The binder covers a patch of β-strands and adjoining loops on a PLAT domain-containing protein from Nocardioides. The strands present aromatic and aliphatic side chains, while the loops are largely polar. The starting design, an 89-residue minibinder, meets this surface mainly through its second helix and third strand.

Target sequence: MHTITKAIASGATSLTLVALPAGSALAHTDDGGGGTSNGSTIIKIAKHGLLSKSRNIAWIKVKVTCSPDVTDARLEGTLAQVTHGNAQENTGVLAAYNAFECNGNEEWVYLPVRRPTGGFHWVKGAARVFDFVFATEDPANGWTYDHASGRTIYLRR

Starting binder sequence: MSEELEKLLDKLKEVADIAIYVEGKKIKVIDVKRKKITNEYEESSREEALKVAEEIYEDFKDFLRMIGSKKALILIDDDGKIYLQSKEE

The two are predicted to dock like this:
């Protein structure tokens, strides 16, 4: 996972190193097909995201289902933006707070992505989001992983 | 998660849904009811961590307002000092 590889550079910054259980296991269990063995999946990425007042955080809006059998969940995704000829990216993690009503229904969640240390403040307008992983744990299957295609979104207040 | 933090979270359940918790140089965003760390950041010093944690608190507060959430937010450190909270008595 390019998020995991970037974690090796994160010693004093905003990057979380909370273990994504075996990002490499994701590559072993999913050939690009949809869903996990417990039925949890990323359904879509909204075309609009939110900017915090400080512009330090962008919020990616993601629609998921999360099975009632799930006992733990984690969503990860990367945001990249180019402004005035400068490019930057960072990875956000959402590991349970405010996020997952695991009852099998479709729900919208918000994935926070902090700007990288020393980077520009996120700006209104176009951004690219990609490398989504939805990891869910249940007693029958352990950790399983779902992926989503990237897209262009538009950050606004 | 340490036993001290778990005990603190038990006390915080009455006043917060989300805690921005400063531990040394680290900042942990915590789902209080589930006792799960949802985000973690590390700064160069405790002083910088406290400064950045206040920024994160304000950004999460703004976010909760933007989405219409009533979830209560608290900024607290590993000595139990409360710096900010959104829920009023």
């Amino acid at each position: 996972m390019h998020t995991i590889t970037k974690a090796i550079a994160s010693g004093a910054t905003s990057l979380t190193l909370v273990a994504l259980p075996a990002g490499s296991a994701l590559a072993h269990t999913d050939d690009g097909g949809g869903g996990t063995s417990n039925g949890s999946t990323i359904i879509k990425i909204a075309k609009h995201g939110l900017l915090s007042k400080s512009r330090n955080i962008a919020w990616i809006k993601v629609k998921v289902t999360c099975s009632p059998d799930v006992t733990d969940a984690r969503l990860e995704g990367t945001l990249a933006q180019v402004t005035h000829g400068n490019a930057q990216e960072n990875t956000g993690v959402l590991a349970a707070y405010n996020a997952f009503e695991c009852n099998g229904n479709e729900e919208w969640v918000y994935l926070p992505v902090r700007r990288p240390t020393g980077g520009f403040h996120w700006v209104k307008g176009a951004a690219r989001v990609f490398d989504f992983v939805f990891a869910t744990e249940d007693p029958a299957n352990g950790w399983t992983y779902d992926h989503a295609s990237g897209r262009t979104i538009y950050l606004r207040r | 998660m340490s036993e001290e933090l778990e005990k603190l979270l038990d006390k915080l359940k009455e006043v917060a849904d989300i805690a921005i918790y400063v531990e040394g140089k680290k900042i942990k965003v915590i789902d209080v009811k589930r006792k799960k760390i949802t985000n973690e950041y590390e700064e160069s010093s405790r002083e910088e961590a406290l400064k950045v944690a206040e920024e994160i608190y304000e950004d999460f507060k703004d976010f909760l307002r933007m989405i219409g959430s009533k979830k209560a937010l608290i900024l607290i450190d590993d000595d139990g000092k409360i710096y900010l909270q959104s829920k009023e008595e």

All structures and changes in binding described here are computational predictions, and none has been checked by measurement. Each trial mutates the best binder so far, called the template, and is compared with it.

In trial 1, Thr38His + Val52Asp + Lys71Tyr seems to hurt predicted binding badly. Thr38, on the third strand, rests against target Ala95 and Ala96, whereas histidine meets Ala99. The binder moves, separating its Ile18, Asn39 and Glu43 from target Tyr97, Val93 and Arg114, respectively. Positions 52 and 71 have little contact to lose, so the bulkier ring at 38 is a plausible, though not isolated, cause.

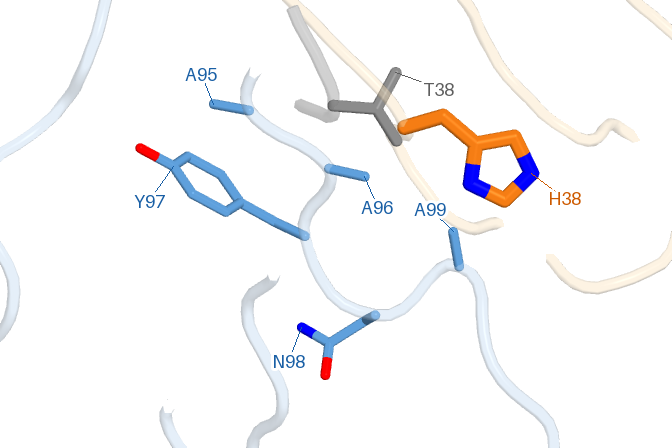
Thr38His near target Ala95 to Ala99, with the old side chain in gray, the new one in orange and target residues in blue. In every panel, a dashed line is a polar contact in that particular model; only those that persist from model to model count as bonds in the text.

Trial 2, Arg34His + Glu40Arg + Glu42Ala, leaves predicted affinity about as it is. In a binder loop, Arg34 donates a hydrogen bond to the backbone of target Phe100; the shorter histidine bonds to Asn98 instead. The binder resettles, adding hydrogen bonds to target Asn98 and Ala95 but losing nonpolar contact with Tyr97, changes that may cancel. Positions 40 and 42 stay clear of the target, and the template is retained.

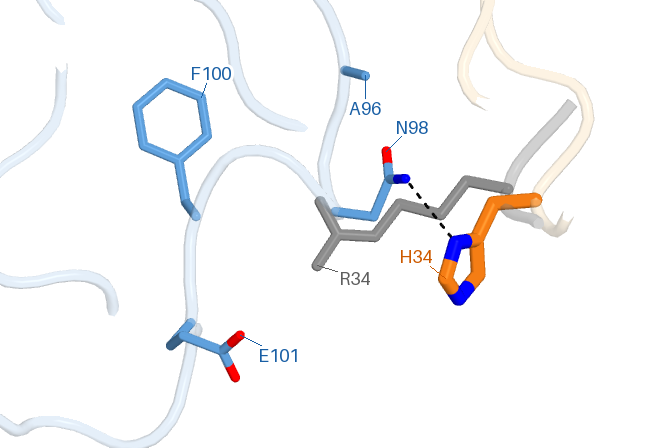
Arg34His beside target Asn98 and Phe100.

It would seem from trial 3 that Asp31Tyr + Glu40Gln + Tyr41Lys leaves modelled affinity far lower. Tyr41, on the third strand, lies against target Arg114, and lysine gives up that contact. Replacing an aromatic ring with a positive charge near an arginine is likely to be unfavorable, although Tyr31 also forfeits a light touch on target Ala96 and Asn98. The binder shifts and loses the same links to target Tyr97, Val93 and Arg114 as in trial 1.

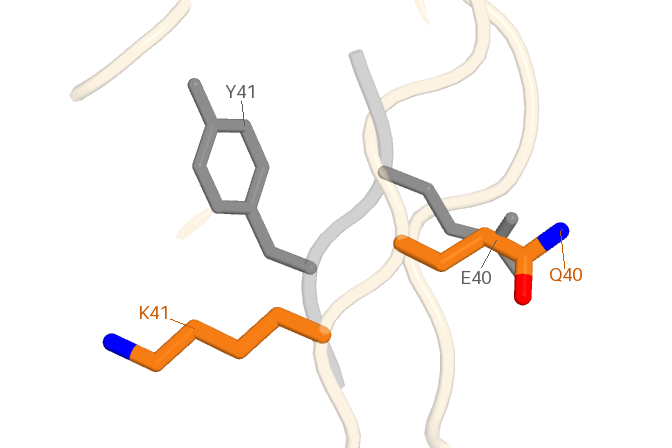
Tyr41Lys and Glu40Gln, with the old binder overlaid on the new pose and no target residue near enough to draw.

For predicted binding, Arg34Ile + Asp59Tyr + Met66Val in trial 4 is very harmful. In the template's second helix, Asp59 hydrogen-bonds to target Ser52 and Ser54, and Met66 leans on target Leu50. Tyrosine is a bulky substitute for a small carboxylate, valine has less reach than methionine, and Ile34 has no side-chain hydrogen-bond donor. The variant cannot be placed reliably on the target, so these possible causes remain unresolved.

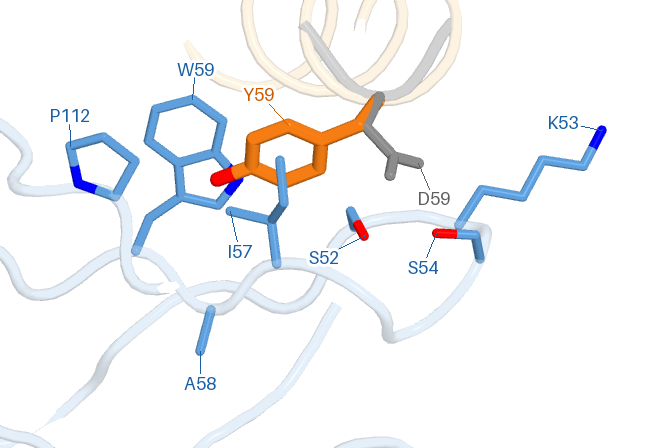
Asp59Tyr near target Ser52, Ser54 and Ile57, with the variant overlaid on the template's pose.

Per the model, binding after Lys36Tyr + Glu42Thr + Phe63Val in trial 5 moves sharply downward. Phe63, on the second helix, spans target Leu50, Trp59 and Tyr110, while valine reaches only Trp59. On the third strand, Tyr36 trades a salt bridge with target Asp72 for contact with Ala95 and Ala96, and the binder is displaced. Both the underfilled hydrophobic patch and the lost charge pair could contribute.

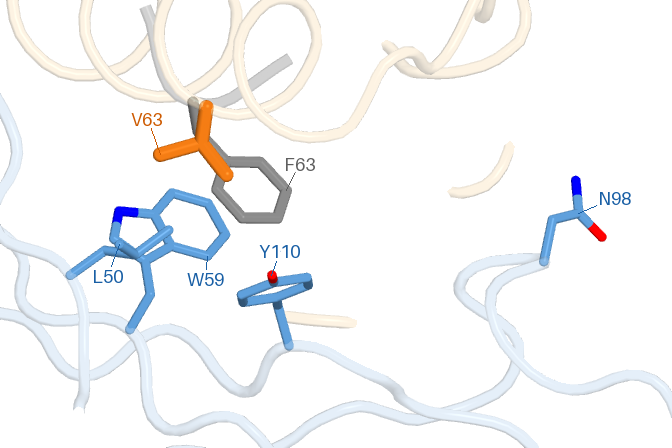
Phe63Val against target Leu50, Trp59 and Tyr110.

The Arg34Gln variant of trial 6 is predicted to bind neither appreciably more nor less strongly than the template. Glutamine loses the hydrogen bond to target Phe100 and only grazes Tyr97 and Asn98. Binder Thr38 gains a backbone hydrogen bond with target Ala95, while binder Phe60 leaves target Tyr97. The bond to Phe100 thus appears dispensable in this template.

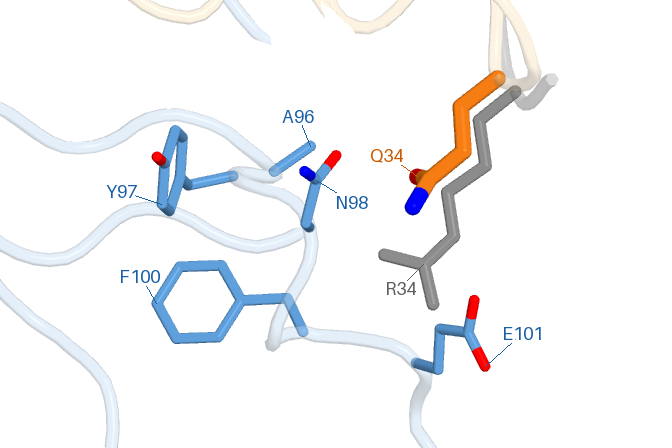
Arg34Gln beside target Tyr97, Asn98 and Phe100.

In trial 7, Thr38Tyr seems to hurt modelled binding severely. Like histidine earlier, tyrosine leaves target Ala95 and Ala96 for Ala99. The binder repositions, pulling its Ile18 and Phe60 off target Tyr97, and Phe60 off Ile57 as well, despite new contacts with target Asn98 and Arg157. This single mutation suggests that a ring is too large where the binder's strand runs close to the target's.

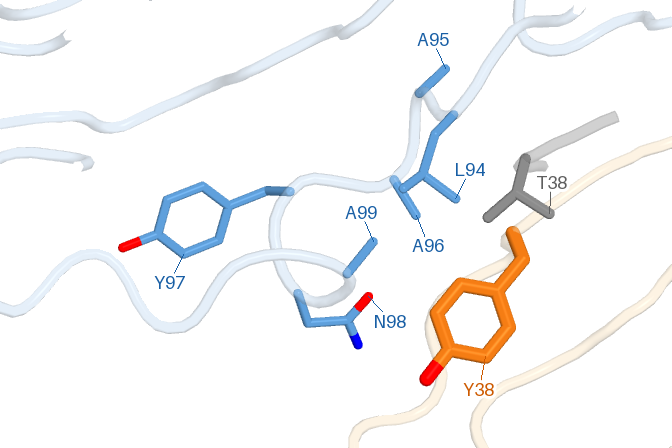
Thr38Tyr along target Ala95 to Ala99.

Trial 8, Asp31Glu + Tyr41Phe + Asp59Gln, greatly weakens predicted affinity. No dependable bound arrangement emerges. The first two mutations are conservative, preserving a charge and an aromatic ring. Asp59Gln both lengthens and neutralizes the partner of target Ser52 and Ser54, making it the likeliest cause on chemical grounds alone.

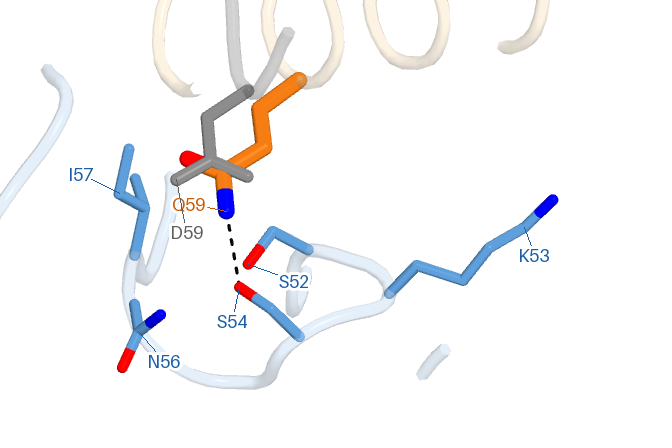
Asp59Gln near target Ser52 and Ser54.

In trial 9, it would seem that Asp59Gln + Phe60Leu + Leu64Ser leaves computed affinity much lower. Again the position of the binder is uncertain. Besides removing the carboxylate, the mutations shrink Phe60, which covers target Ile57, Trp59 and Tyr97. Leu64 has no lasting target contact, but serine there could destabilize the second helix.

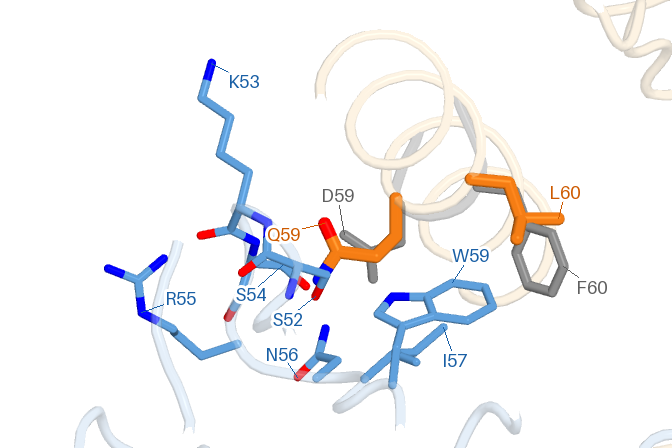
Asp59Gln and Phe60Leu near target Ser52, Ser54, Ile57 and Trp59, with the variant overlaid on the template's pose.

For predicted binding, Glu6Lys + Phe60Tyr + Asp78Glu in trial 10 is beneficial. Only position 60 touches the target: tyrosine keeps Trp59 but releases Ile57 and Tyr97. As the binder adjusts, its Arg34 hydrogen-bonds to the backbone of target Asn98 and its Lys36 settles against the same residue, while its Ile18 leaves target Tyr97. The added hydroxyl may encourage this seating, but the effects of the mutations cannot be separated. All three enter the template.

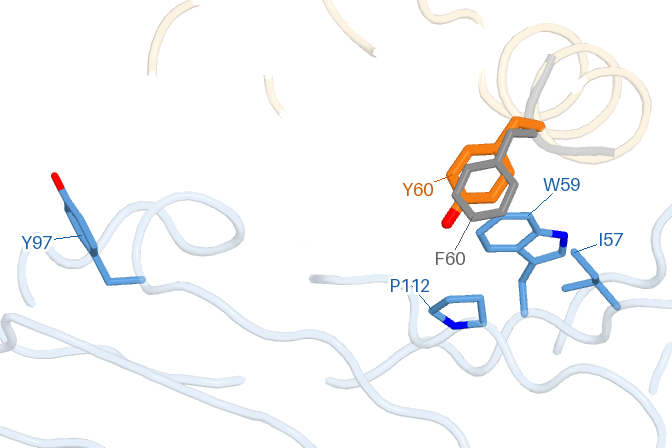
Phe60Tyr among target Ile57, Trp59 and Tyr97.

Per the model, Glu43Gln in trial 11 moves binding upward from the new template. Glu43, in a binder loop, forms a salt bridge with target Arg114, whereas the neutral glutamine makes no persistent target contact. The contacts do not explain the gain, although an exposed salt bridge often contributes little once the cost of shedding water is paid. Gln43 is carried forward.

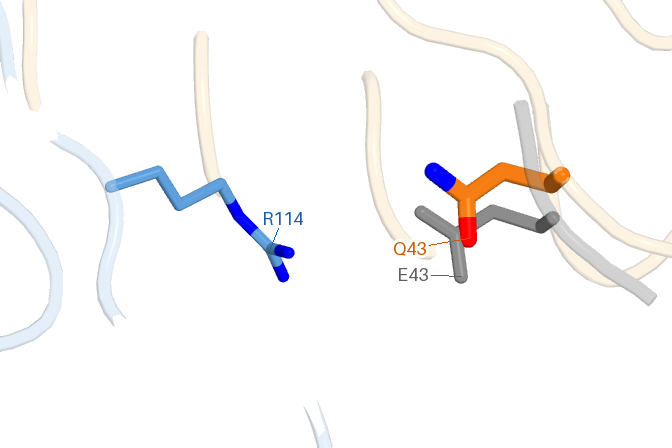
Glu43Gln and target Arg114.

The Arg34Glu + Glu55Gly + Phe63Met variant of trial 12 is expected to bind more weakly than the template. Glu34 loses the hydrogen bond to target Asn98 and brings a negative charge near target Glu101. Gly55 removes the second helix's salt bridge to target Arg114, and Met63 holds target Trp59 without reaching Leu50 or Tyr110. Any of these could outweigh the new contact between binder Asn39 and target Pro112.

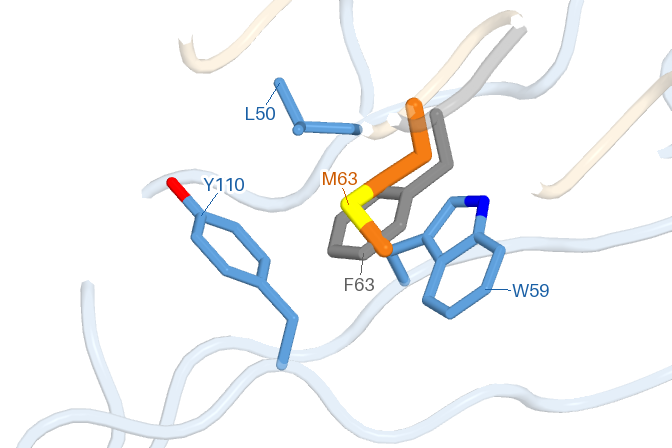
Phe63Met against target Leu50, Trp59 and Tyr110.

In trial 13, Asp59Glu seems to do little to predicted binding, and Asp59 stays. Glutamate preserves the hydrogen bonds to target Ser52 and Ser54 and the contact with Ile57. Since the extra length is tolerated, the losses in variants carrying the similarly sized glutamine may reflect the missing charge, a carboxylate being a stronger hydrogen-bond acceptor than an amide.

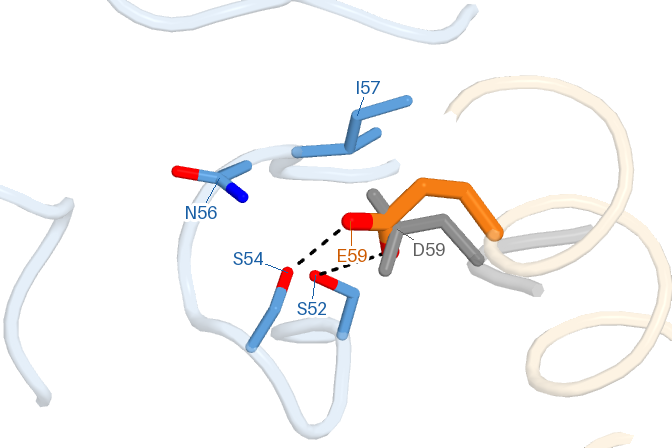
Asp59Glu with target Ser52, Ser54 and Ile57.

Trial 14, Ile67Trp, markedly weakens modelled affinity. Ile67, on the second helix, contacts target Tyr110, and tryptophan adds Leu50. However, the binder shifts: its Arg34 and Lys36 detach from target Asn98, its Thr38 loses a backbone hydrogen bond with target Tyr97, and its Arg65 approaches the like charge of target Lys53. The large indole probably gains local contact by levering the rest of the interface out of place.

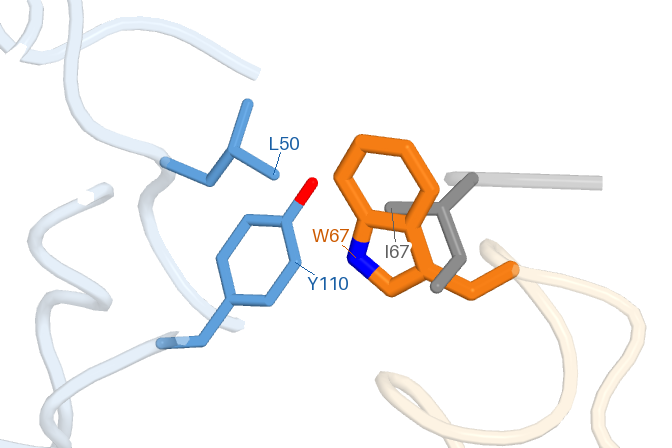
Ile67Trp beside target Leu50 and Tyr110.

It would seem that Arg34Gln + Asp59Leu + Phe63His, in trial 15, leaves predicted affinity far lower. The model finds no convincing placement. Leucine cannot hydrogen-bond to the target's serines, and histidine offers a smaller, more polar ring to the patch around target Trp59. These are the more likely causes, as Arg34Gln alone is tolerated, albeit in the earlier template.

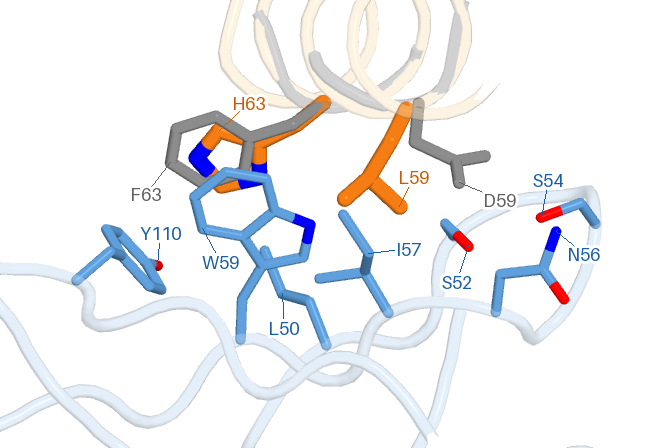
Asp59Leu and Phe63His near target Ser52, Ser54, Trp59 and Tyr110, with the variant overlaid on the template's pose.

For computed binding, Arg34Glu + Asp59Gln + Asp62Gly in trial 16 is highly detrimental. In the template, Asp62 hydrogen-bonds to the backbone of target Lys53 and pairs with target Arg157. The variant strips both Asp59 and Asp62 of their carboxylates, puts a flexible glycine in the helix and reverses the charge at 34. Its bound position is too uncertain to apportion the loss.

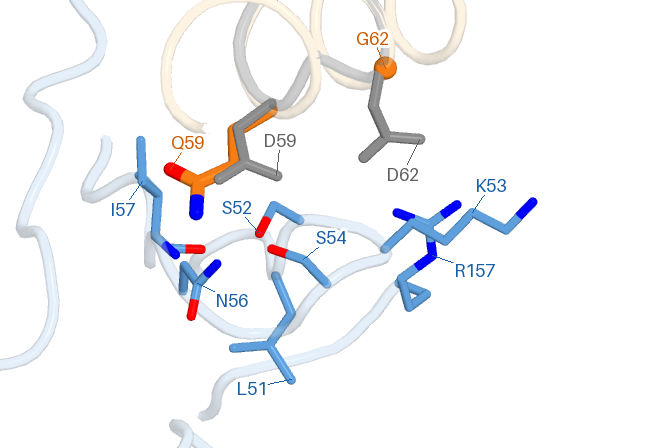
Asp59Gln and Asp62Gly near target Ser52, Lys53, Ser54 and Arg157, with the variant overlaid on the template's pose.

Per the model, Glu55Asp in trial 17 moves binding neither clearly up nor down, so Glu55 remains. The shorter aspartate only brushes target Arg114, where glutamate forms a salt bridge. As at position 43, close charge pairing with this arginine appears unnecessary.

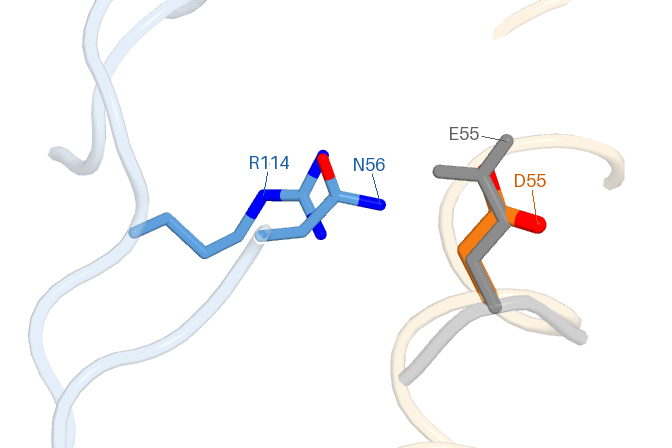
Glu55Asp near target Asn56 and Arg114.

The Arg34Ala variant of trial 18 is predicted to be a weaker binder than the template. Alanine touches target Asn98 but cannot replace the hydrogen bond to its backbone. The binder slides, its Thr38 loses the backbone bond with target Tyr97, and its Asn39 switches from target Ala95 to Val93. Arginine may therefore help align the neighboring strand in this template, even though histidine and glutamine are tolerated in the starting design.

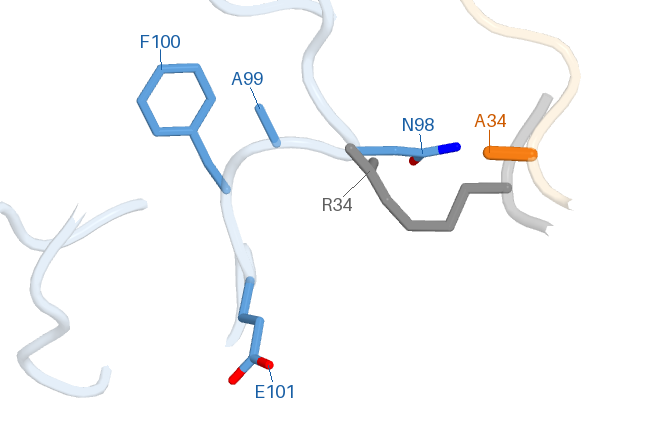
Arg34Ala beside target Asn98 to Glu101.

The best design overall is the template from trial 11, carrying Glu6Lys + Glu43Gln + Phe60Tyr + Asp78Glu. It is predicted to bind far better than the starting design, and its interface is modelled with confidence.

Final binder sequence: MSEELKKLLDKLKEVADIAIYVEGKKIKVIDVKRKKITNEYEQSSREEALKVAEEIYEDYKDFLRMIGSKKALILIDEDGKIYLQSKEE

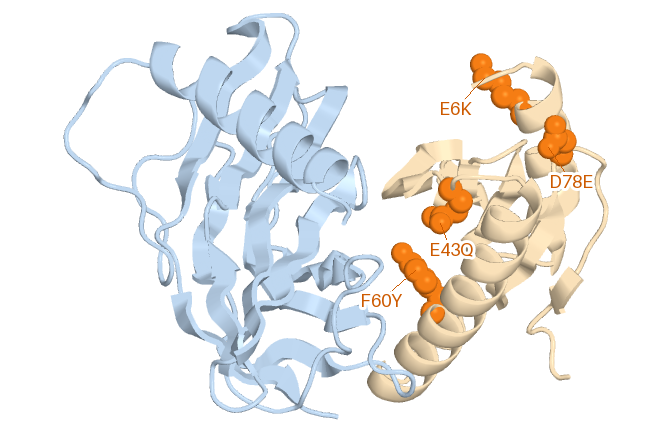
The final complex, with the target in pale blue, the binder in pale orange and side chains that differ from the start as orange spheres.

The predictions favor a binder whose second helix combines acidic and hydrophobic side chains. Aspartate or glutamate at 59 suits target Ser52 and Ser54, and Asp62 complements target Lys53 and Arg157. Tyr60, Phe63, Met66 and Ile67 cover the patch formed by target Leu50, Trp59 and Tyr110. Along target Ala95 to Ala99, the models favor a compact threonine at 38, hydrogen bonding from Asn39, and Arg34 and Lys36 beside target Asn98. Near target Arg114 they retain aromatic Tyr41 and prefer glutamine to glutamate at 43, while either acid serves at 55.

Single mutations argue against tyrosine at 38, tryptophan at 67 and alanine at 34. Uncharged residues at 59, replacements for Phe63, lysine at 41, glycine at 62 and glutamate at 34 also appear best avoided, although these occur only in combinations. Overall, the predictions favor side chains that let the helix and strand sit on the target together over bulkier ones that add a local contact at the expense of that fit.